Biochemist: The target is phenazine biosynthesis protein PhzB 2, from Actinomycetes.

Target sequence: MADITGIAETAQSAESAATFAESRGESELRASNRAIVEQYMNTRGQDRLRRHLLFTEDGTGGLWTTETGQPIVITGRDRLGDHGQWSLKCFPDWVWTNIEVFETQDPNHFWVECDGEGTIRFPDYPDGHYRNHFLHSFLFENGKIKRQREFMNPCEQFRALGITVPQVKRADIPT

Starting binder sequence: MLSDEELKEKFDEIRDMINSGDSDEDFSELYSDDFAKELKKLVDQALERGNYYGLPILVFIARI

Backbone model:
């Protein structure tokens, strides 16, 4: 009778090889989608007025970290374009920095860790300097962004606008 | 001066308008100086009461 340990190792080895073996089509799709993520994260200045064109027609972009726990989601490439015009006005010199793109096992799914900073301008607020730490996730469909999610600390925007944010004391967090 | 309940209701209406997108014209109205100034009036009332929840200011700045 065959060695049960040898059979298990052979099956695991074959399964591992199949798991690591990505088709040429999947590798090309992953590389193409990754390039779009990098284009998104490196878009600057007036080019931000066209960033929405990276999305599917029905694609969504949103903020997942809100004080209510409810995300704010913009649905549709055209509406994302309208948001982009407003965003450029409010953050005229915004840059993403320290950009790290992470691939997943799905060639259509990516994460990004980054920082960002720039001027923040809102009507009737003094101009401020805004900095934050970010996560972005991207889900692709047919070579376009189907869903983008932004995660960040909204209290940093409040501080940048001169809004007093309550401090939570953590000195005696039960341990 | 709106009550806490009235403020919450106003912020919920703004968030639903963004998420539901009743019409493209209504959506475009969210991105105007006039709307931003009205939003600030609501935010000021909420902050005067120490209330940060439901603030729609995130709509204008939170997604870059």
């Amino acid at each position: 009778m065959a060695d049960i340990t040898g059979i298990a190792e052979t099956a695991q080895s074959a399964e591992s090889a199949a798991t690591f073996a990505e088709s040429r089509g999947e590798s090309e799709l992953r590389a193409s989608n990754r390039a779009i993520v990098e284009q998104y994260m490196n878009t600057r200045g007036q080019d931000r007025l066209r960033r929405h064109l990276l999305f599917t027609e029905d694609g969504t972009g949103g903020l997942w970290t809100t004080e209510t726990g409810q995300p704010i989601v913009i649905t549709g490439r055209d509406r994302l374009g309208d948001h982009g015009q407003w965003s450029l006005k409010c953050f005229p010199d915004w840059v993403w920095t320290n950009i790290e793109v992470f691939e997943t096992q799905d060639p259509n799914h990516f994460w990004v860790e980054c920082d960002g900073e720039g001027t923040i301008r809102f009507p009737d607020y003094p101009d401020g300097h805004y900095r934050n730490h970010f996560l972005h996730s991207f889900l692709f469909e047919n070579g376009k962004i189907k869903r983008q999610r932004e995660f960040m600390n909204p209290c940093e925007q409040f501080r940048a606008l001169g809004i007093t944010v309550p401090q939570v004391k953590r000195a005696d967090i039960p341990t | 001066m709106l009550s806490d309940e009235e403020l919450k209701e106003k912020f919920d209406e703004i968030r639903d308008m963004i998420n539901s997108g009743d019409s493209d014209e209504d959506f475009s109205e969210l991105y105007s100086d006039d709307f931003a100034k009205e939003l600030k009036k609501l935010v000021d009332q909420a902050l005067e009461r120490g209330n940060y929840y439901g603030l729609p200011i995130l709509v204008f700045i939170a997604r870059i």

All structures and binding effects here are computed, not measured.

What does Y31F/R63G do?

Structural biologist: The design is predicted to bind much more tightly. Phe31 keeps the tyrosine's packing against the target's Asp82, His83 and Trp86, without its hydrogen bond to His83. Arg63 hydrogen-bonded to the target's Tyr40 and Gln148 but lay near the like charge of Arg51; Gly63 instead bonds through its backbone to the target's Ser87. Relief of repulsion or crowding may help, though the changes' effects cannot be separated. Both enter the template, our running best.

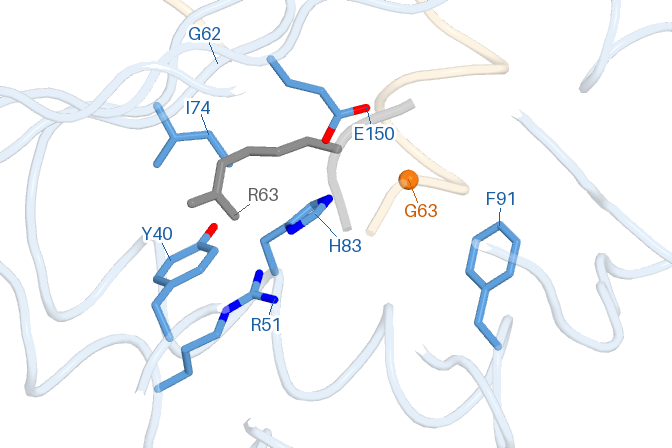
R63G near the target's Tyr40, Arg51 and His83, with the old side chain gray, the new residue orange and target residues blue. The close-ups each come from a single predicted structure, whose polar contacts are dashed; the text counts only contacts that most of the models share.

Biochemist: What about A36M/G63R?

Structural biologist: The modelled interaction gets much weaker. Met36 retains the target's Trp86 and Pro123 but loses the alanine's contact with Phe122. Arg63 forms a salt bridge with the target's Glu150, yet the binder's Leu58 and Ile61 lose hydrophobic contacts. Either larger side chain might disturb the fit.

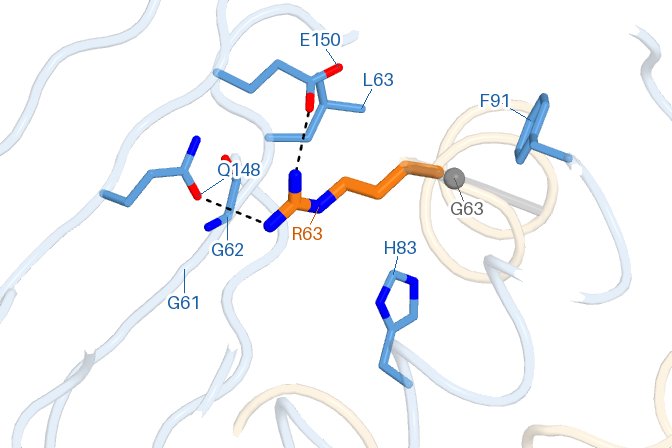
G63R beside the target's His83, Gln148 and Glu150.

Biochemist: And K37E/G63K?

Structural biologist: This design is predicted to bind far more weakly. Lys37 rested against the target's Pro123 and Asp124, whereas Glu37 brings a like charge near that aspartate. Lys63 reaches the target's Gln148 but gives up the backbone bond to Ser87. Both changes could contribute.

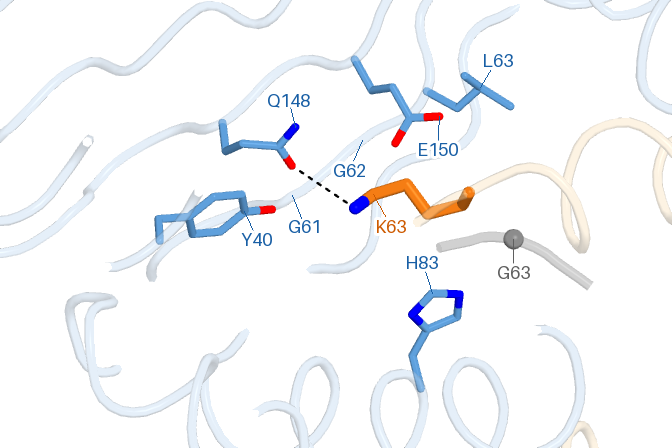
G63K beside the target's His83, Gln148 and Glu150.

Biochemist: How does K40I fare?

Structural biologist: The modelled interaction weakens sharply. In the binder's third helix, Lys40 lay against the target's Asp124 and Tyr125, and isoleucine trades both for Phe122. A long, flexible, positive side chain probably suits this acidic and aromatic loop better.

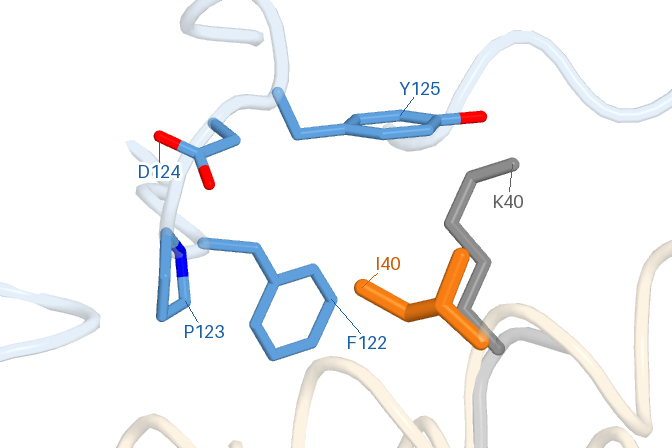
K40I near the target's Phe122, Asp124 and Tyr125.

Biochemist: What happens with F31L?

Structural biologist: Predicted binding is essentially unchanged. Leucine covers the same target residues, Asp82, His83 and Trp86, so a ring seems unnecessary. The template keeps Phe31.

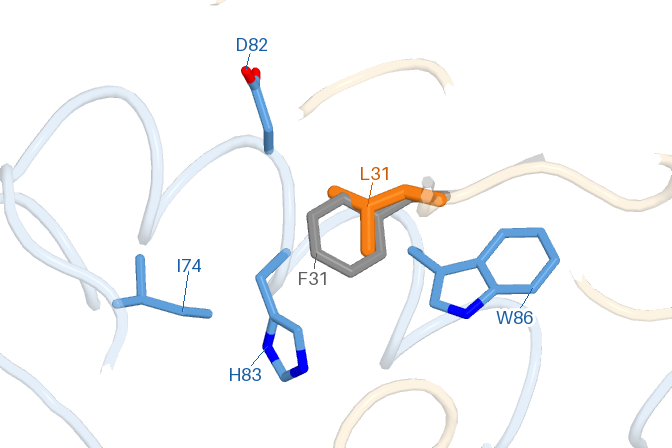
F31L against the target's Asp82, His83 and Trp86.

Biochemist: And S20N, in the first helix?

Structural biologist: The design is predicted to bind more tightly. Neither serine nor asparagine touches the target consistently, so the contacts don't explain it. Asn20 joins the template.

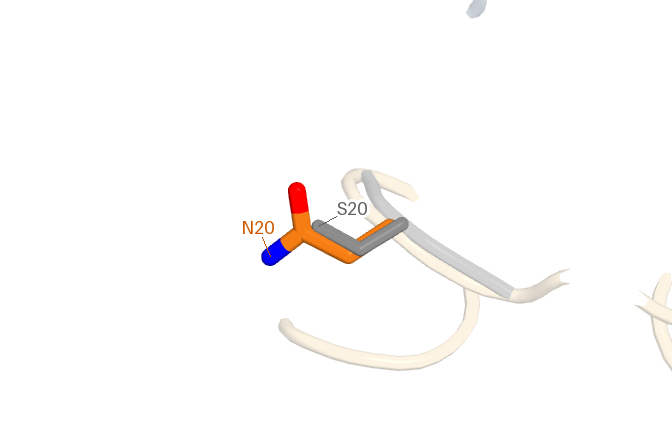
S20N, with no target residue close enough to be drawn.

Biochemist: What comes of Y53A/I61T?

Structural biologist: The modelled interaction gets weaker. Tyr53 leaned on the target's Thr68, while alanine only grazes Glu67. Thr61 preserves the backbone bond to the target's Trp86 but loses the isoleucine's packing with Phe122. Both remove nonpolar surface, and either could be responsible.

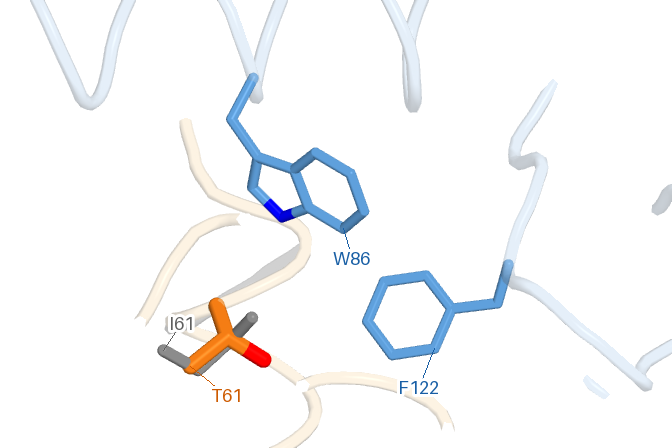
I61T near the target's Trp86 and Phe122.

Biochemist: How about R15K?

Structural biologist: It is predicted to bind more weakly. Arg15 formed a salt bridge with the target's Glu67; lysine merely brushes Thr68, and the binder's Tyr53 and Gly54 also lose hold of that loop. Charge alone seems insufficient without arginine's reach and broad hydrogen-bonding tip.

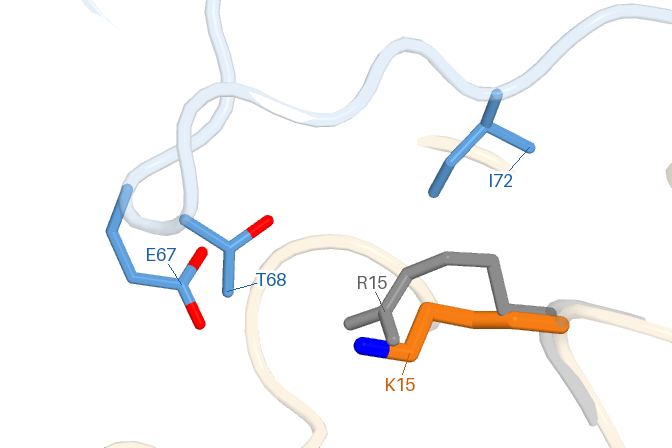
R15K near the target's Glu67, Thr68 and Ile72.

Biochemist: What does G63P do?

Structural biologist: The modelled interaction weakens. Proline keeps the backbone bond to the target's Ser87 and adds packing with Phe91, Trp94 and Trp96, but the binder shifts, and its Arg15, Phe31 and Pro56 lose contacts. Alongside the arginine and lysine designs, this suggests that glycine's smallness or flexibility helps the binder settle.

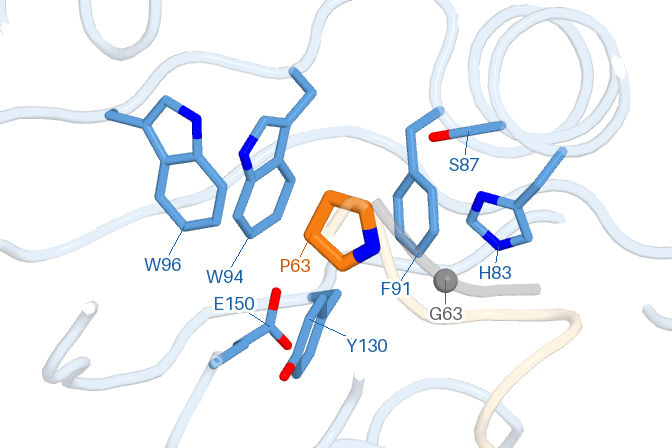
G63P among the target's Ser87, Phe91, Trp94 and Trp96.

Biochemist: And D24W, in the second helix?

Structural biologist: Weaker binding is predicted. Asp24 paired with the target's Arg79, and tryptophan finds no lasting partner. The binder's Ser28 also loses its hydrogen bond to the target's Asp82, so the salt bridge may steady this helix.

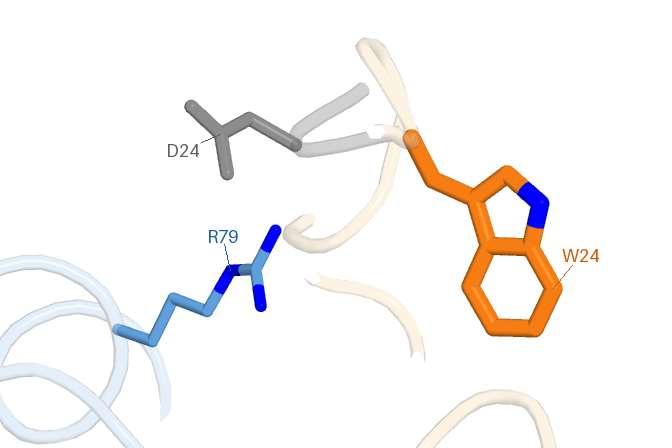
D24W near the target's Arg79.

Biochemist: What is the effect of L55T?

Structural biologist: The design is predicted to bind much more weakly. Leu55, in the fourth helix, sat against the target's Phe158, whereas the shorter, polar threonine only skims Glu67. The binder's Val59 also loses the target's Leu63, Pro154 and Gln157, suggesting that leucine anchors this stretch.

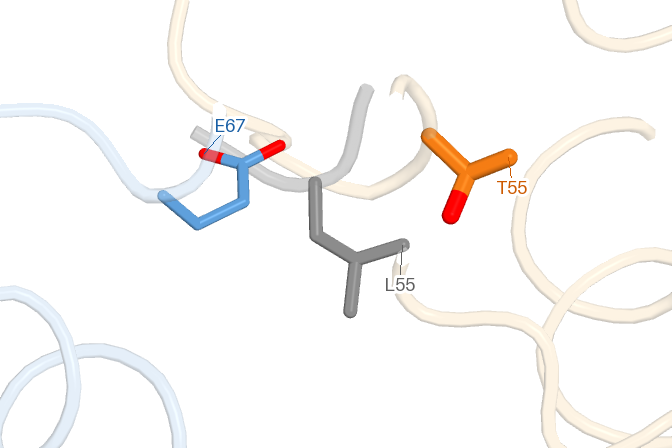
L55T near the target's Glu67, with the old binder laid onto the new pose.

Biochemist: And Y52F?

Structural biologist: The modelled interaction stays about the same. The hydrogen bond to the backbone of the target's Thr164 goes, but the ring keeps Pro166 and adds Val165. The hydroxyl looks dispensable, and the template retains Tyr52.

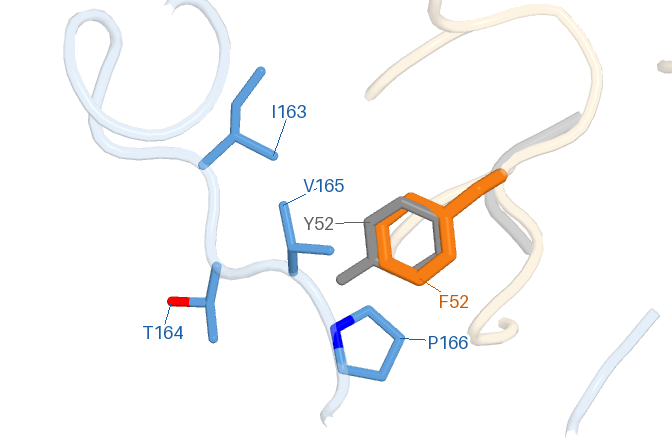
Y52F alongside the target's Thr164, Val165 and Pro166.

Biochemist: How does F27Y turn out?

Structural biologist: It is predicted to bind more weakly. Both rings meet the target's Ile74 and Arg79, but with tyrosine the binder's Ser28 loses its bond to the target's Asp82, and Val59 loses contacts too. Accommodating the hydroxyl may nudge the binder out of place.

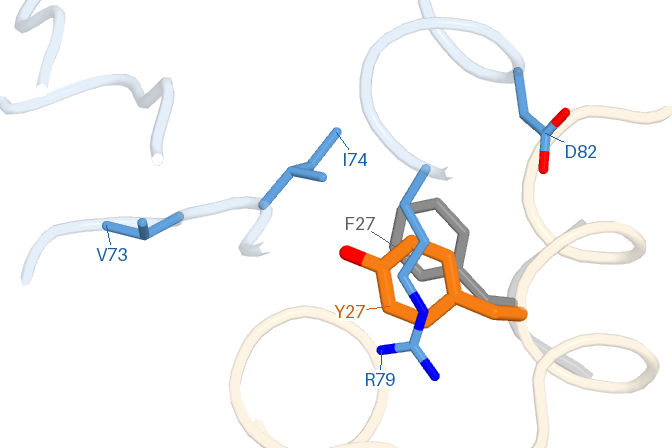
F27Y near the target's Ile74, Arg79 and Asp82.

Biochemist: And F27L?

Structural biologist: The modelled interaction gets weaker here too. Leucine still touches the target's Ile74 and Arg79, but the polar links from the binder's Asp24 and Ser28 disappear, and its Asp26 approaches the like-charged target Asp82. Phenylalanine's particular shape seems to position this helix.

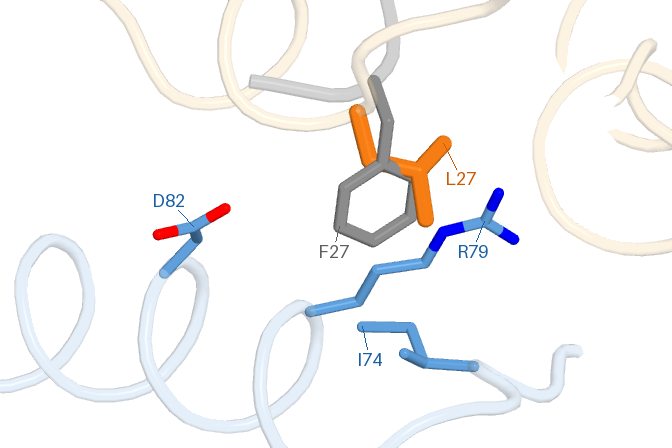
F27L near the target's Ile74, Arg79 and Asp82.

Biochemist: What about K40Y?

Structural biologist: Far weaker binding is predicted. Like isoleucine, tyrosine leaves the target's Asp124 and Tyr125 for Phe122, which the binder's Ile61 now stops touching. Neither replacement seems able to supply the lysine's combination of charge and flexibility.

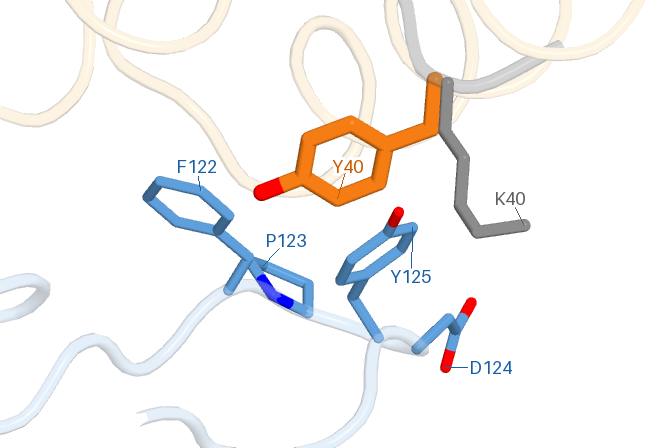
K40Y near the target's Phe122, Asp124 and Tyr125.

Biochemist: What happens with L58Y/A62P?

Structural biologist: The modelled interaction becomes much weaker. Leu58 and Ala62 both touched the target's Phe122, and neither replacement does. Tyr58 keeps the target's Leu161 and makes a backbone bond to Glu67, while Pro62 meets Ile72, Ile74 and His83. The segment appears to rearrange, through added bulk, backbone restriction or both.

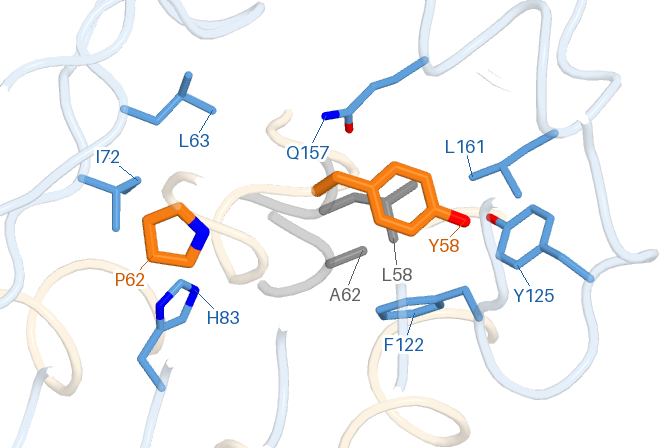
L58Y/A62P among the target's Ile72, His83, Phe122 and Leu161.

Biochemist: And G54N?

Structural biologist: The design is predicted to bind more weakly. Gly54 made a backbone hydrogen bond to the target's Glu67, whereas asparagine has only slight contact with Thr68. The binder's Arg15, Tyr53 and Pro56 lose contacts with the same loop, so close approach probably favors having no side chain here.

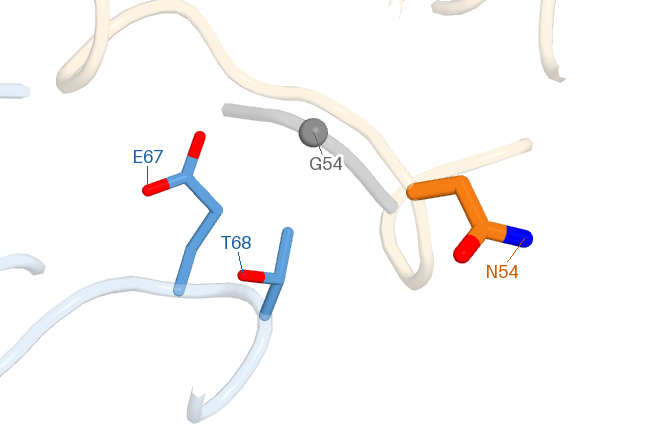
G54N beside the target's Glu67 and Thr68.

Biochemist: What does P56M do?

Structural biologist: The modelled interaction gets stronger. Pro56 touched the target's Thr66 and Glu67; methionine keeps both and extends to Leu63 and Pro154, which the binder's Val59 relinquishes. Its long, flexible, nonpolar side chain probably fills this space better, even though the binder's Arg15 loses its salt bridge. Met56 enters the template.

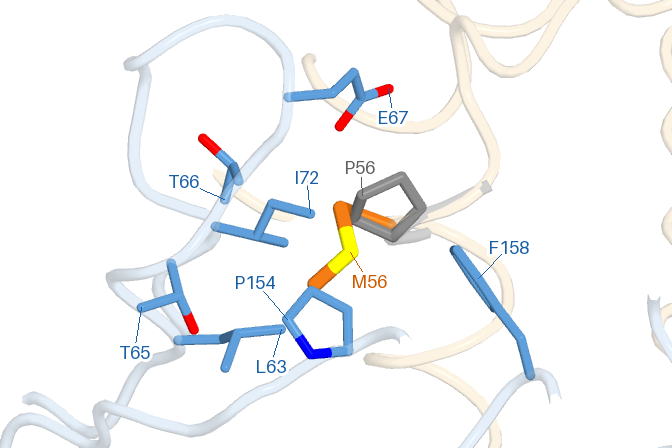
P56M among the target's Leu63, Thr66, Glu67 and Pro154.

Biochemist: Which design is best overall?

Structural biologist: The one carrying S20N/Y31F/P56M/R63G, which is predicted to bind much more tightly than the starting binder.

Its sequence is: MLSDEELKEKFDEIRDMINNGDSDEDFSELFSDDFAKELKKLVDQALERGNYYGLMILVFIAGI

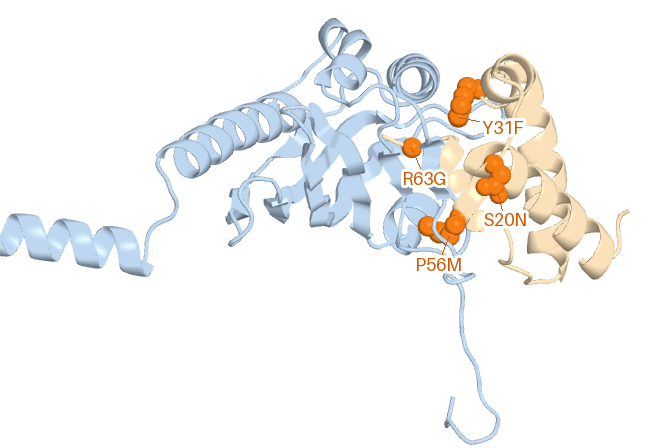
The final complex, with the target pale blue, the binder pale orange and side chains that differ from the start as orange spheres.

Biochemist: So what does this target want from a binder?

Structural biologist: The predictions favor a hydrophobic fourth helix, with the binder's Leu55 against the target's Phe158 and Met56 reaching Leu63 and Pro154. The binder's Leu58, Ile61 and Ala62 gather around the target's Phe122, though they were changed only in pairs of substitutions. The binder's Ile64, never varied, sits among the target's aromatic Phe91, Trp94, Trp96 and Tyr130. Glycine is favored at binder positions 54 and 63, where the backbone does the bonding.

Around this core, the models prefer the binder's Asp24 and Phe27 at the target's Arg79, and its Lys40 beside the target's Asp124 and Tyr125. Arginine is preferred to lysine at binder position 15, where it finally bonds to the target's Gln70, and Asn20 is favored for no evident reason. Binder position 31 accepts phenylalanine or leucine, and 52 tyrosine or phenylalanine.

The predictions argue against adding side chains at those glycines, making Leu55 small and polar, reshaping Phe27, or exchanging Asp24 or Lys40 for hydrophobic bulk. A new contact is often a poor bargain when it unsettles existing ones.